# Reshaping a minibinder against the chaperone NapD

A tyrosine on a β-strand, with a valine beside it, marked the site addressed here on NapD, a chaperone from Rhodospirillales. The binder was a helical protein of 67 residues.

Target sequence: MLEGKQSIISRSRRAFIRGRTPHVASLLVQAWPDGIVATEAALNAIPGVESHGAAGPGKLIVTIDVDDDTGLVEAVSRIEAAKGVITVSLVYHQMDEGDAS

Starting binder: SMREVLDRVIEEMKEEFPDYSEEVEEIAEKMFENVKGLGLSDEEFEAFLEVGVGKIMRVRVRRRLRQ

Predicted complex (target, then binder):
């Protein structure tokens, strides 16, 4: 248990030393329809996270736009933990280190 | 079909982002590969793709202007 936490902290420090690495991601978030409004509100309160409404019942279109690895890890964790969320599927993800193309 | 939806959205996004046609295609095709097994109807896929590609591209354009 503690070993995993220490490894995560170590990786975060290395990334911080090398500077910021912006992330953008698109997710399909499935959530219980009965509480979908509250679920969306909770997601929109997470820094860097935006719910763009439902593509269909219980199928939220969600994006993450954050400036570093820590922001991404925290965003994903809080999305997964939000009340009513059943599954989180990563559909697209890009780190900004190769943004010239 | 989902292929027909994908091709239509790619065409629309290339018109919105004419200087980024290759990026639009790459992002849309990647989203298709990752979502096609998740049980979306064609209508649900279209909504997801239009919003997703559009948002990703706006972030990339905004970020490039800061550099």
């Amino acid at each position: 248990m503690l070993e995993g936490k220490q490894s995560i902290i170590s990786r975060s420090r290395r990334a911080f030393i090398r500077g910021r690495t912006p992330h953008v991601a698109s997710l399909l978030v499935q959530a219980w329809p009965d509480g979908i409004v509250a679920t969306e509100a909770a997601l929109n309160a997470i820094p860097g996270v935006e719910s763009h409404g439902a593509a269909g019942p219980g199928k939220l279109i969600v994006t993450i736009d954050v400036d570093d690895d820590t922001g991404l890890v925290e965003a994903v964790s809080r999305i997964e933990a939000a009340k009513g969320v059943i599954t989180v599927s990563l559909v697209y993800h890009q780190m900004d280190e190769g943004d010239a193309s | 079909s989902m292929r027909e939806v994908l091709d239509r959205v790619i065409e629309e996004m290339k018109e919105e982002f004419p200087d980024y046609s290759e990026e639009v295609e790459e992002i849309a095709e990647k989203m298709f590969e990752n979502v096609k097994g998740l049980g979306l109807s064609d209508e649900e896929f279209e909504a997801f793709l239009e919003v997703g590609v559009g948002k990703i591209m706006r972030v990339r354009v905004r970020r490039r202007l800061r550099q």

All structures and binding effects below were computed estimates, which only experiments could confirm.

The binder's second helix lay against NapD's Val91 and Tyr92, a loop covered NapD's Leu28, and the third helix ran across the strands. Each step swapped binder residues in the baseline, meaning the best design so far, initially the starting binder.

## Step 1: tyrosine in place of Val35 and Val51, glutamine in place of Glu44

Val35 rested on NapD's Val91, and Val51 on its His52 and Ile61. Glu44 lay against the target's Ala55 and Gly56 and formed a salt bridge with its Lys59.

The swaps were predicted to destabilize the complex severely and were discarded. No reliable binding arrangement emerged, so crowding by the rings and loss of charge remained untested explanations.

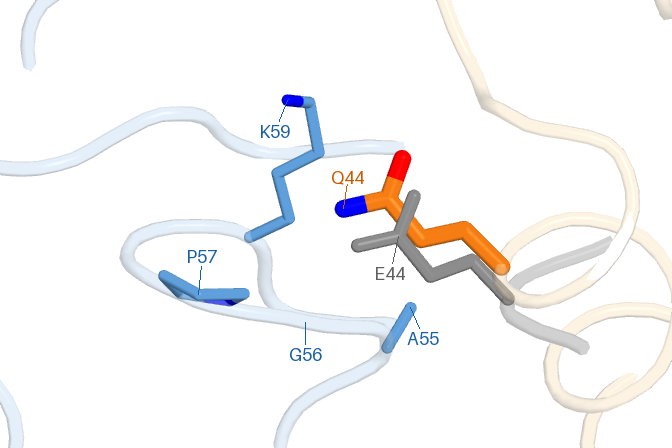
Glutamine in place of Glu44 near NapD's Ala55, Gly56 and Lys59, with the old side chain gray, the new orange and target residues blue. Each close-up shows one of several predicted models, with close polar atoms joined by dashes; only those that persist from model to model count as bonds in the text.

## Step 2: glutamine in place of Met31

Met31, on the second helix, packed against NapD's Val91 and Tyr92.

The modelled interface deteriorated, and methionine stayed. Glutamine reached the same two residues, but its amide probably paid a cost for leaving water without finding a hydrogen-bond partner on the target.

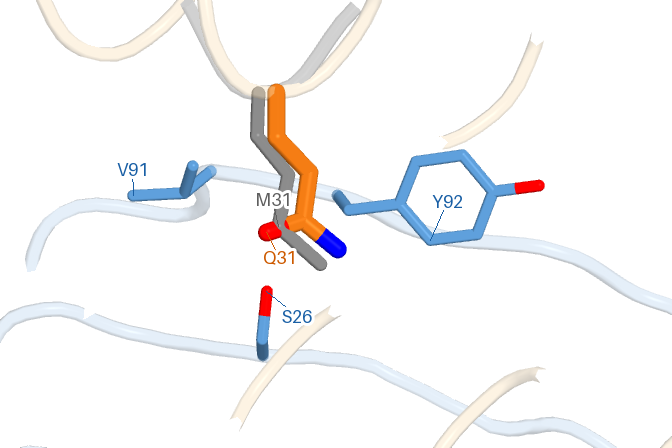
Glutamine in place of Met31, with NapD's Ser26, Val91 and Tyr92.

## Step 3: serine in place of Gly39, arginine in place of Leu40, phenylalanine in place of Gln67

In the loop, Gly39 grazed NapD's Lys59, while Leu40 packed on that lysine and on the target's Leu28. The terminal Gln67 had no lasting partner.

This set was dropped after a large predicted destabilization. Ser39 and Phe67 changed little at the interface, but Arg40 gave up the packing and brought positive charge near the lysine, making repulsion a plausible contributor.

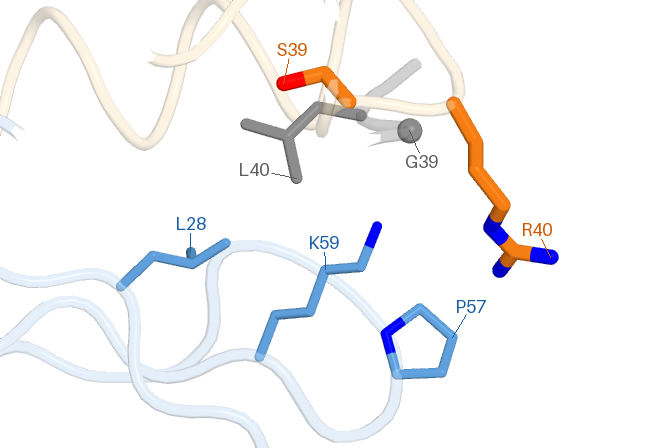
Arginine in place of Leu40 and serine in place of Gly39, with NapD's Leu28, Pro57 and Lys59.

## Step 4: asparagine in place of Val51

From the third helix, Val51 met NapD's His52 and Ile61.

This single swap made the modelled interface deteriorate sharply, so the baseline stood. Asparagine kept both neighbours, which suggested that chemistry mattered more than proximity: a polar amide is a poor substitute for methyl groups beside an isoleucine.

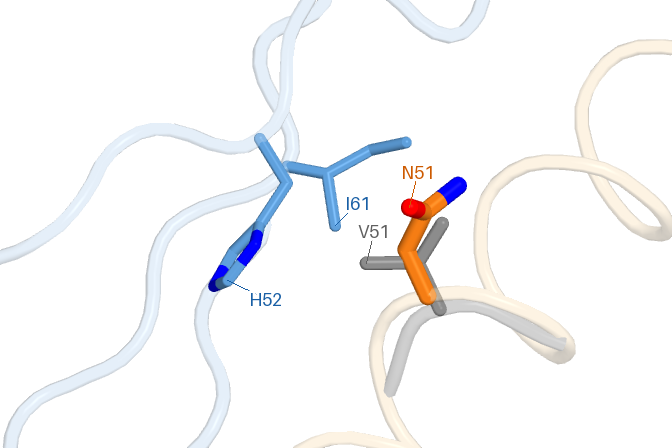
Asparagine in place of Val51, with NapD's His52 and Ile61.

## Step 5: leucine in place of Glu23, proline in place of Lys30

Both positions lay in the second helix. Glu23 made no consistent contact with NapD, whereas Lys30 leaned on its Tyr92.

The pair was predicted to stabilize the complex and entered the baseline. Leu23 stayed clear of the target, and Pro30 packed on the tyrosine. Elsewhere, binder Ile56 reached NapD's Ser26, while binder Val51 lost NapD's His52. Proline can bend a helix and may have reseated this one, though neither swap was tested alone.

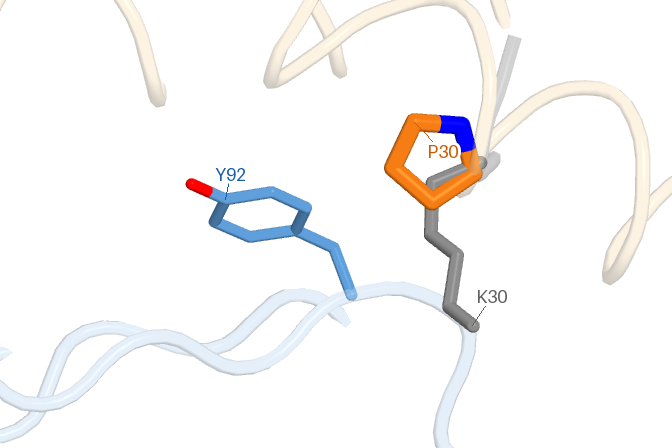
Proline in place of Lys30, with NapD's Tyr92.

## Step 6: threonine in place of Glu44, methionine in place of Arg60

Glu44 paired with NapD's Lys59. Farther along the third helix, Arg60 hydrogen-bonded to the target's Tyr92 and lay against its Gln94.

A steep deterioration of the modelled interface ruled these swaps out. The binder found no convincing placement, perhaps because two polar anchors had gone at once.

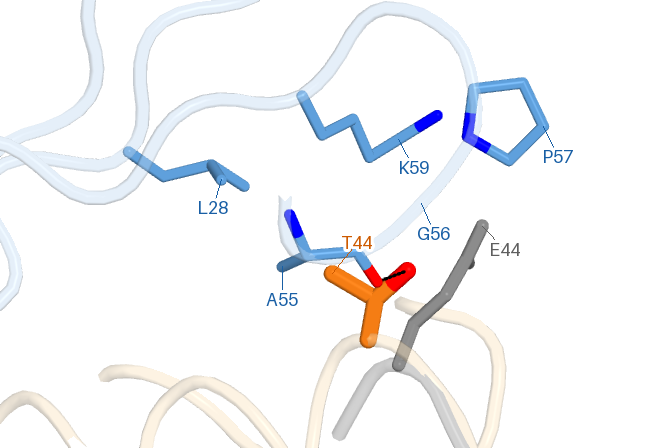
Threonine in place of Glu44, with NapD's Leu28, Ala55, Gly56 and Lys59.

## Step 7: methionine in place of Ile27, valine in place of Leu40

Ile27, in the second helix, touched NapD's Tyr92. Leu40 spanned the target's Leu28 and Lys59.

The complex was predicted to be much less stable, and neither swap was kept. Met27 still met the tyrosine, but Val40 only brushed the target leucine, and binder Glu44 lost its packing against NapD's Gly56 and Lys59. Valine was probably too short to fill this corner.

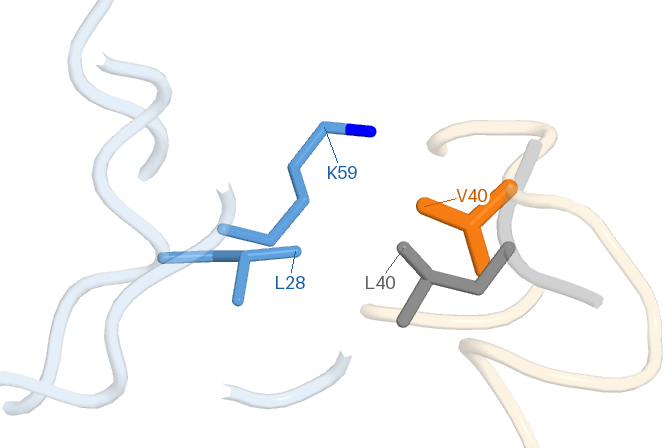
Valine in place of Leu40, with NapD's Leu28 and Lys59.

## Step 8: threonine in place of Val35, tyrosine in place of Arg62

Val35 packed on NapD's Val91, and Arg62, late in the third helix, only skimmed its Asp65.

Predicted stability was essentially unchanged, and the baseline was retained. Thr35 made only faint contact with the target valine, and Tyr62 had no steady partner. Both positions seemed peripheral.

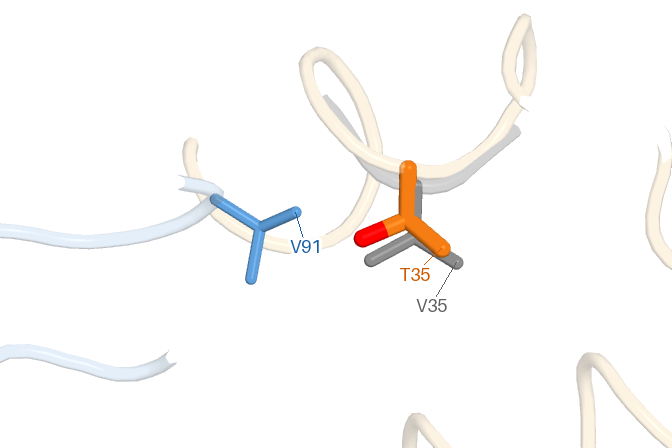
Threonine in place of Val35, with NapD's Val91.

## Step 9: alanine in place of Gly52

Gly52, within the third helix, lightly touched NapD's Ile61.

The modelled interface improved, and alanine was carried forward. Its methyl group grazed the target's Ser26 and Ile61, while binder Val51 regained NapD's His52 and binder Ile56 shifted from NapD's Val24 to Ala25. Alanine favors helices more than glycine does, so it may have steadied the backbone while filling a small gap.

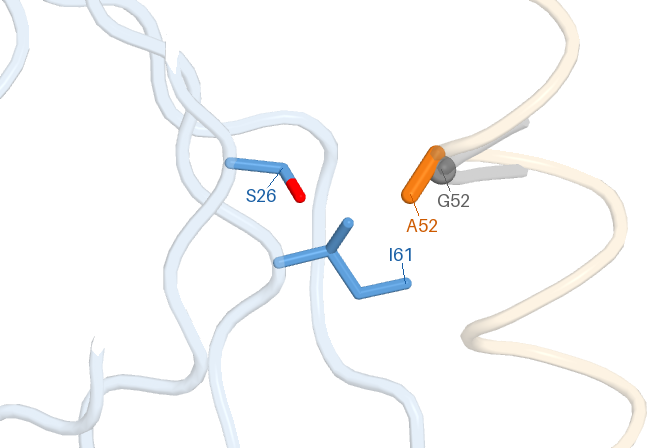
Alanine in place of Gly52, with NapD's Ser26 and Ile61.

## Step 10: valine in place of Ile27, arginine in place of Glu44, asparagine in place of Ala52

Ile27 lay on NapD's Tyr92, Glu44 bridged to its Lys59, and Ala52 sat near its Ser26 and Ile61.

Together the swaps were predicted to destabilize the complex greatly, and they were set aside. Val27 kept its contact and Asn52 hydrogen-bonded to the serine, but Arg44 retained only the target's Gly56, and binder Leu40 lost both partners. Reversing the charge beside the lysine was a likely contributor.

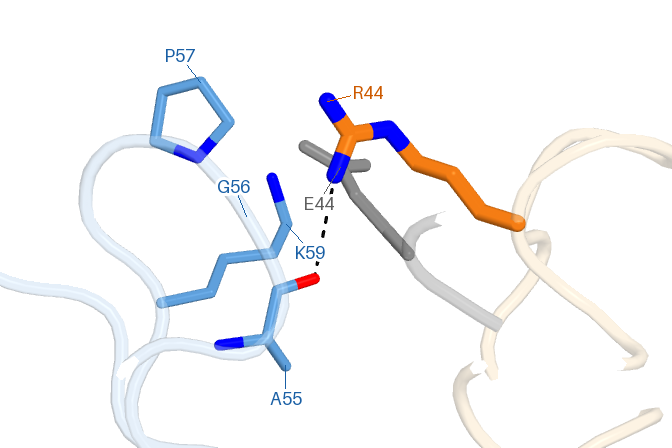
Arginine in place of Glu44, with NapD's Ala55, Gly56 and Lys59.

## Step 11: alanine in place of Val35

Val35 still rested on NapD's Val91.

The modelled interface held about level, and valine remained. Alanine scarcely reached the target, so, as with threonine, loosening this contact appeared to cost little.

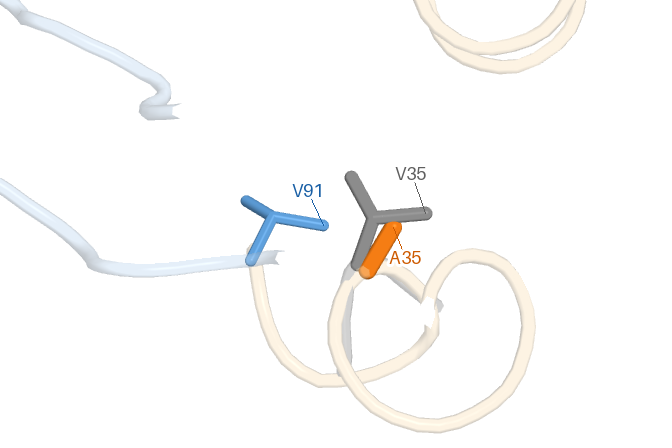
Alanine in place of Val35, with NapD's Val91.

## Step 12: methionine in place of Phe48, asparagine in place of Ala52

Phe48, on the third helix, packed among NapD's Leu27, Leu28, Ile61 and Val91. One turn along, Ala52 grazed the target's Ser26 and Ile61.

Predicted stability fell, leaving the baseline as it was. Met48 exchanged the target's Leu27 for Ala55, and Asn52 again bonded to the serine. A flexible chain may have covered this hydrophobic patch less well than a ring, although the asparagine could also have been responsible.

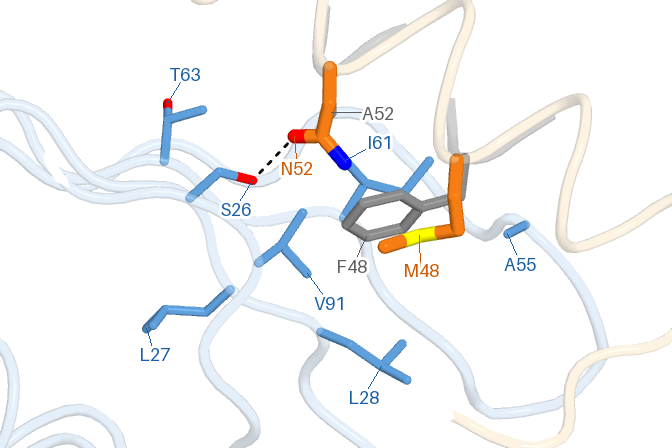
Methionine in place of Phe48 and asparagine in place of Ala52, with NapD's Ser26, Leu27, Leu28, Ile61 and Val91.

## Step 13: asparagine in place of Arg63

Near the end of the third helix, Arg63 packed on NapD's Pro22, hydrogen-bonded to the backbone of its His23 and Val66, and formed a salt bridge with its Asp65.

The swap had no appreciable effect on predicted stability and was not adopted. Asparagine lost that network and merely brushed the target's Val24 and Asp96. Water may have competed for these edge interactions, limiting their worth.

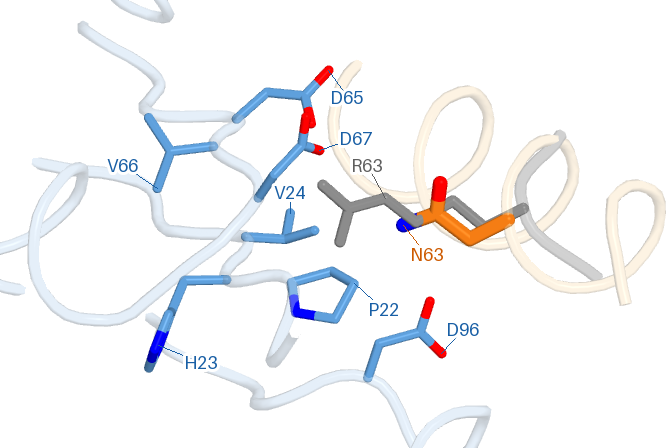
Asparagine in place of Arg63, with NapD's Pro22, His23, Val24, Asp65, Val66 and Asp96.

## Step 14: tyrosine in place of Met31, tryptophan in place of Leu38 and Gly39

Met31 covered NapD's Val91 and Tyr92. In the loop, Leu38 met the target's Leu28 and Ser89, and Gly39 grazed its Lys59.

The modelled interface deteriorated badly, and the trio was abandoned. Yet Tyr31 hydrogen-bonded to NapD's Ser26, Trp38 to its Ser89, and the backbone of Trp39 to its Lys59. These contacts did not explain the result; the bulky rings may have strained the binder.

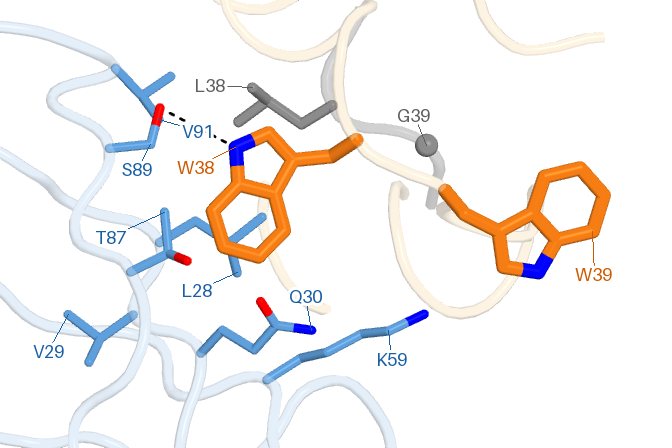
Tryptophan in place of Leu38 and Gly39, with NapD's Leu28, Gln30, Lys59, Thr87 and Ser89.

## Step 15: phenylalanine in place of Val51, leucine in place of Lys55

Val51 and Lys55, a helical turn apart, both touched NapD's His52, and the valine also met its Ile61.

The predicted destabilization was large, so both original residues stayed. Phe51 kept the same partners and Leu55 added the target's Thr63, but farther along the helix, binder Arg62 lost its salt bridge to NapD's Asp65. The larger ring may have displaced the helix.

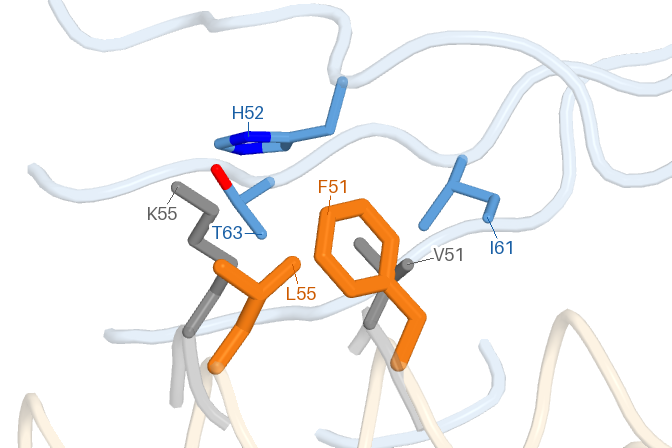
Phenylalanine in place of Val51 and leucine in place of Lys55, with NapD's His52, Ile61 and Thr63.

## Step 16: valine in place of Ile27, glutamine in place of Met31, threonine in place of Ala47

Ile27 packed on NapD's Tyr92, and Met31 on its Val91 and Tyr92. From the third helix, Ala47 touched the target's Ala55.

This combination was predicted to stabilize the complex and became the baseline. Val27 eased away from the tyrosine, Thr47 kept its contact, and Gln31 preserved its packing while hydrogen-bonding to NapD's Ser26. That bond, absent in step 2, may have satisfied the amide in its altered surroundings, but no swap could be credited individually.

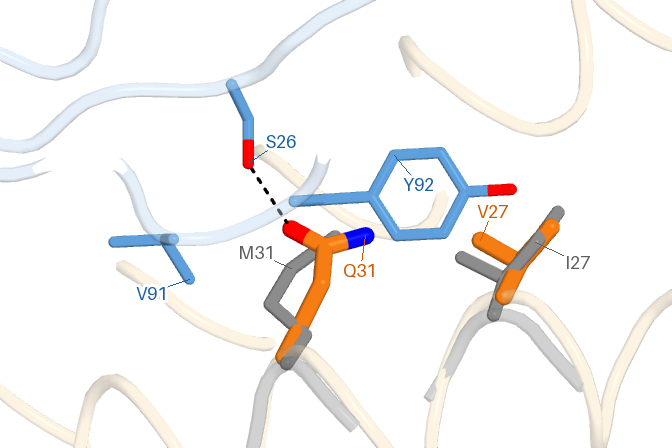
Glutamine in place of Met31 and valine in place of Ile27, with NapD's Ser26, Val91 and Tyr92.

## The resulting design

The best design carried Leu23, Val27, Pro30, Gln31, Thr47 and Ala52. Its interface was modelled with confidence and was much improved over the start.

Final binder: SMREVLDRVIEEMKEEFPDYSELVEEVAEPQFENVKGLGLSDEEFETFLEVAVGKIMRVRVRRRLRQ

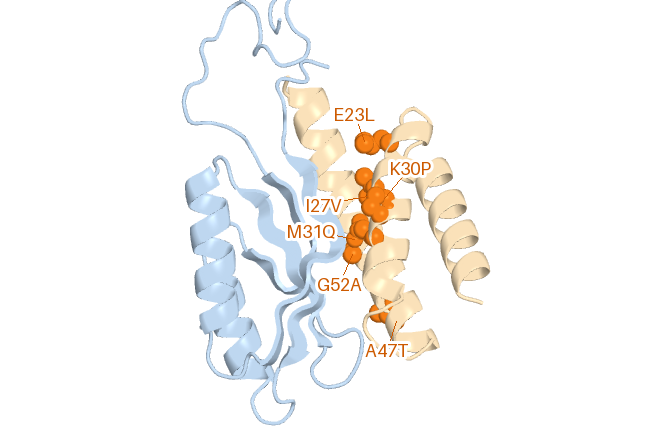
The final complex, with NapD pale blue, the binder pale orange and side chains that differ from the start as orange spheres.

## What NapD wanted from a binder

The predictions favored a closely fitted hydrophobic centre: an aromatic ring at binder position 48 over NapD's Leu27, Leu28, Ile61 and Val91, a compact nonpolar valine at 51, and alanine at 52. Beside the target's Lys59, they favored a full-length leucine at binder position 40 and an acidic side chain at 44, though both were changed only alongside other swaps.

Binder position 31 suited methionine, or glutamine where it could bond to NapD's Ser26. Binder Asn34 and Arg60 supplied hydrogen bonds around the target's Val91 and Tyr92, while binder positions 35, 62 and 63 tolerated the loss of contacts.

The predictions argued against an amide at binder position 51 and, less directly, against positive charge near NapD's Lys59 and large rings at binder positions 38, 39 and 51. Extra hydrogen bonds did not by themselves ensure a more stable modelled complex.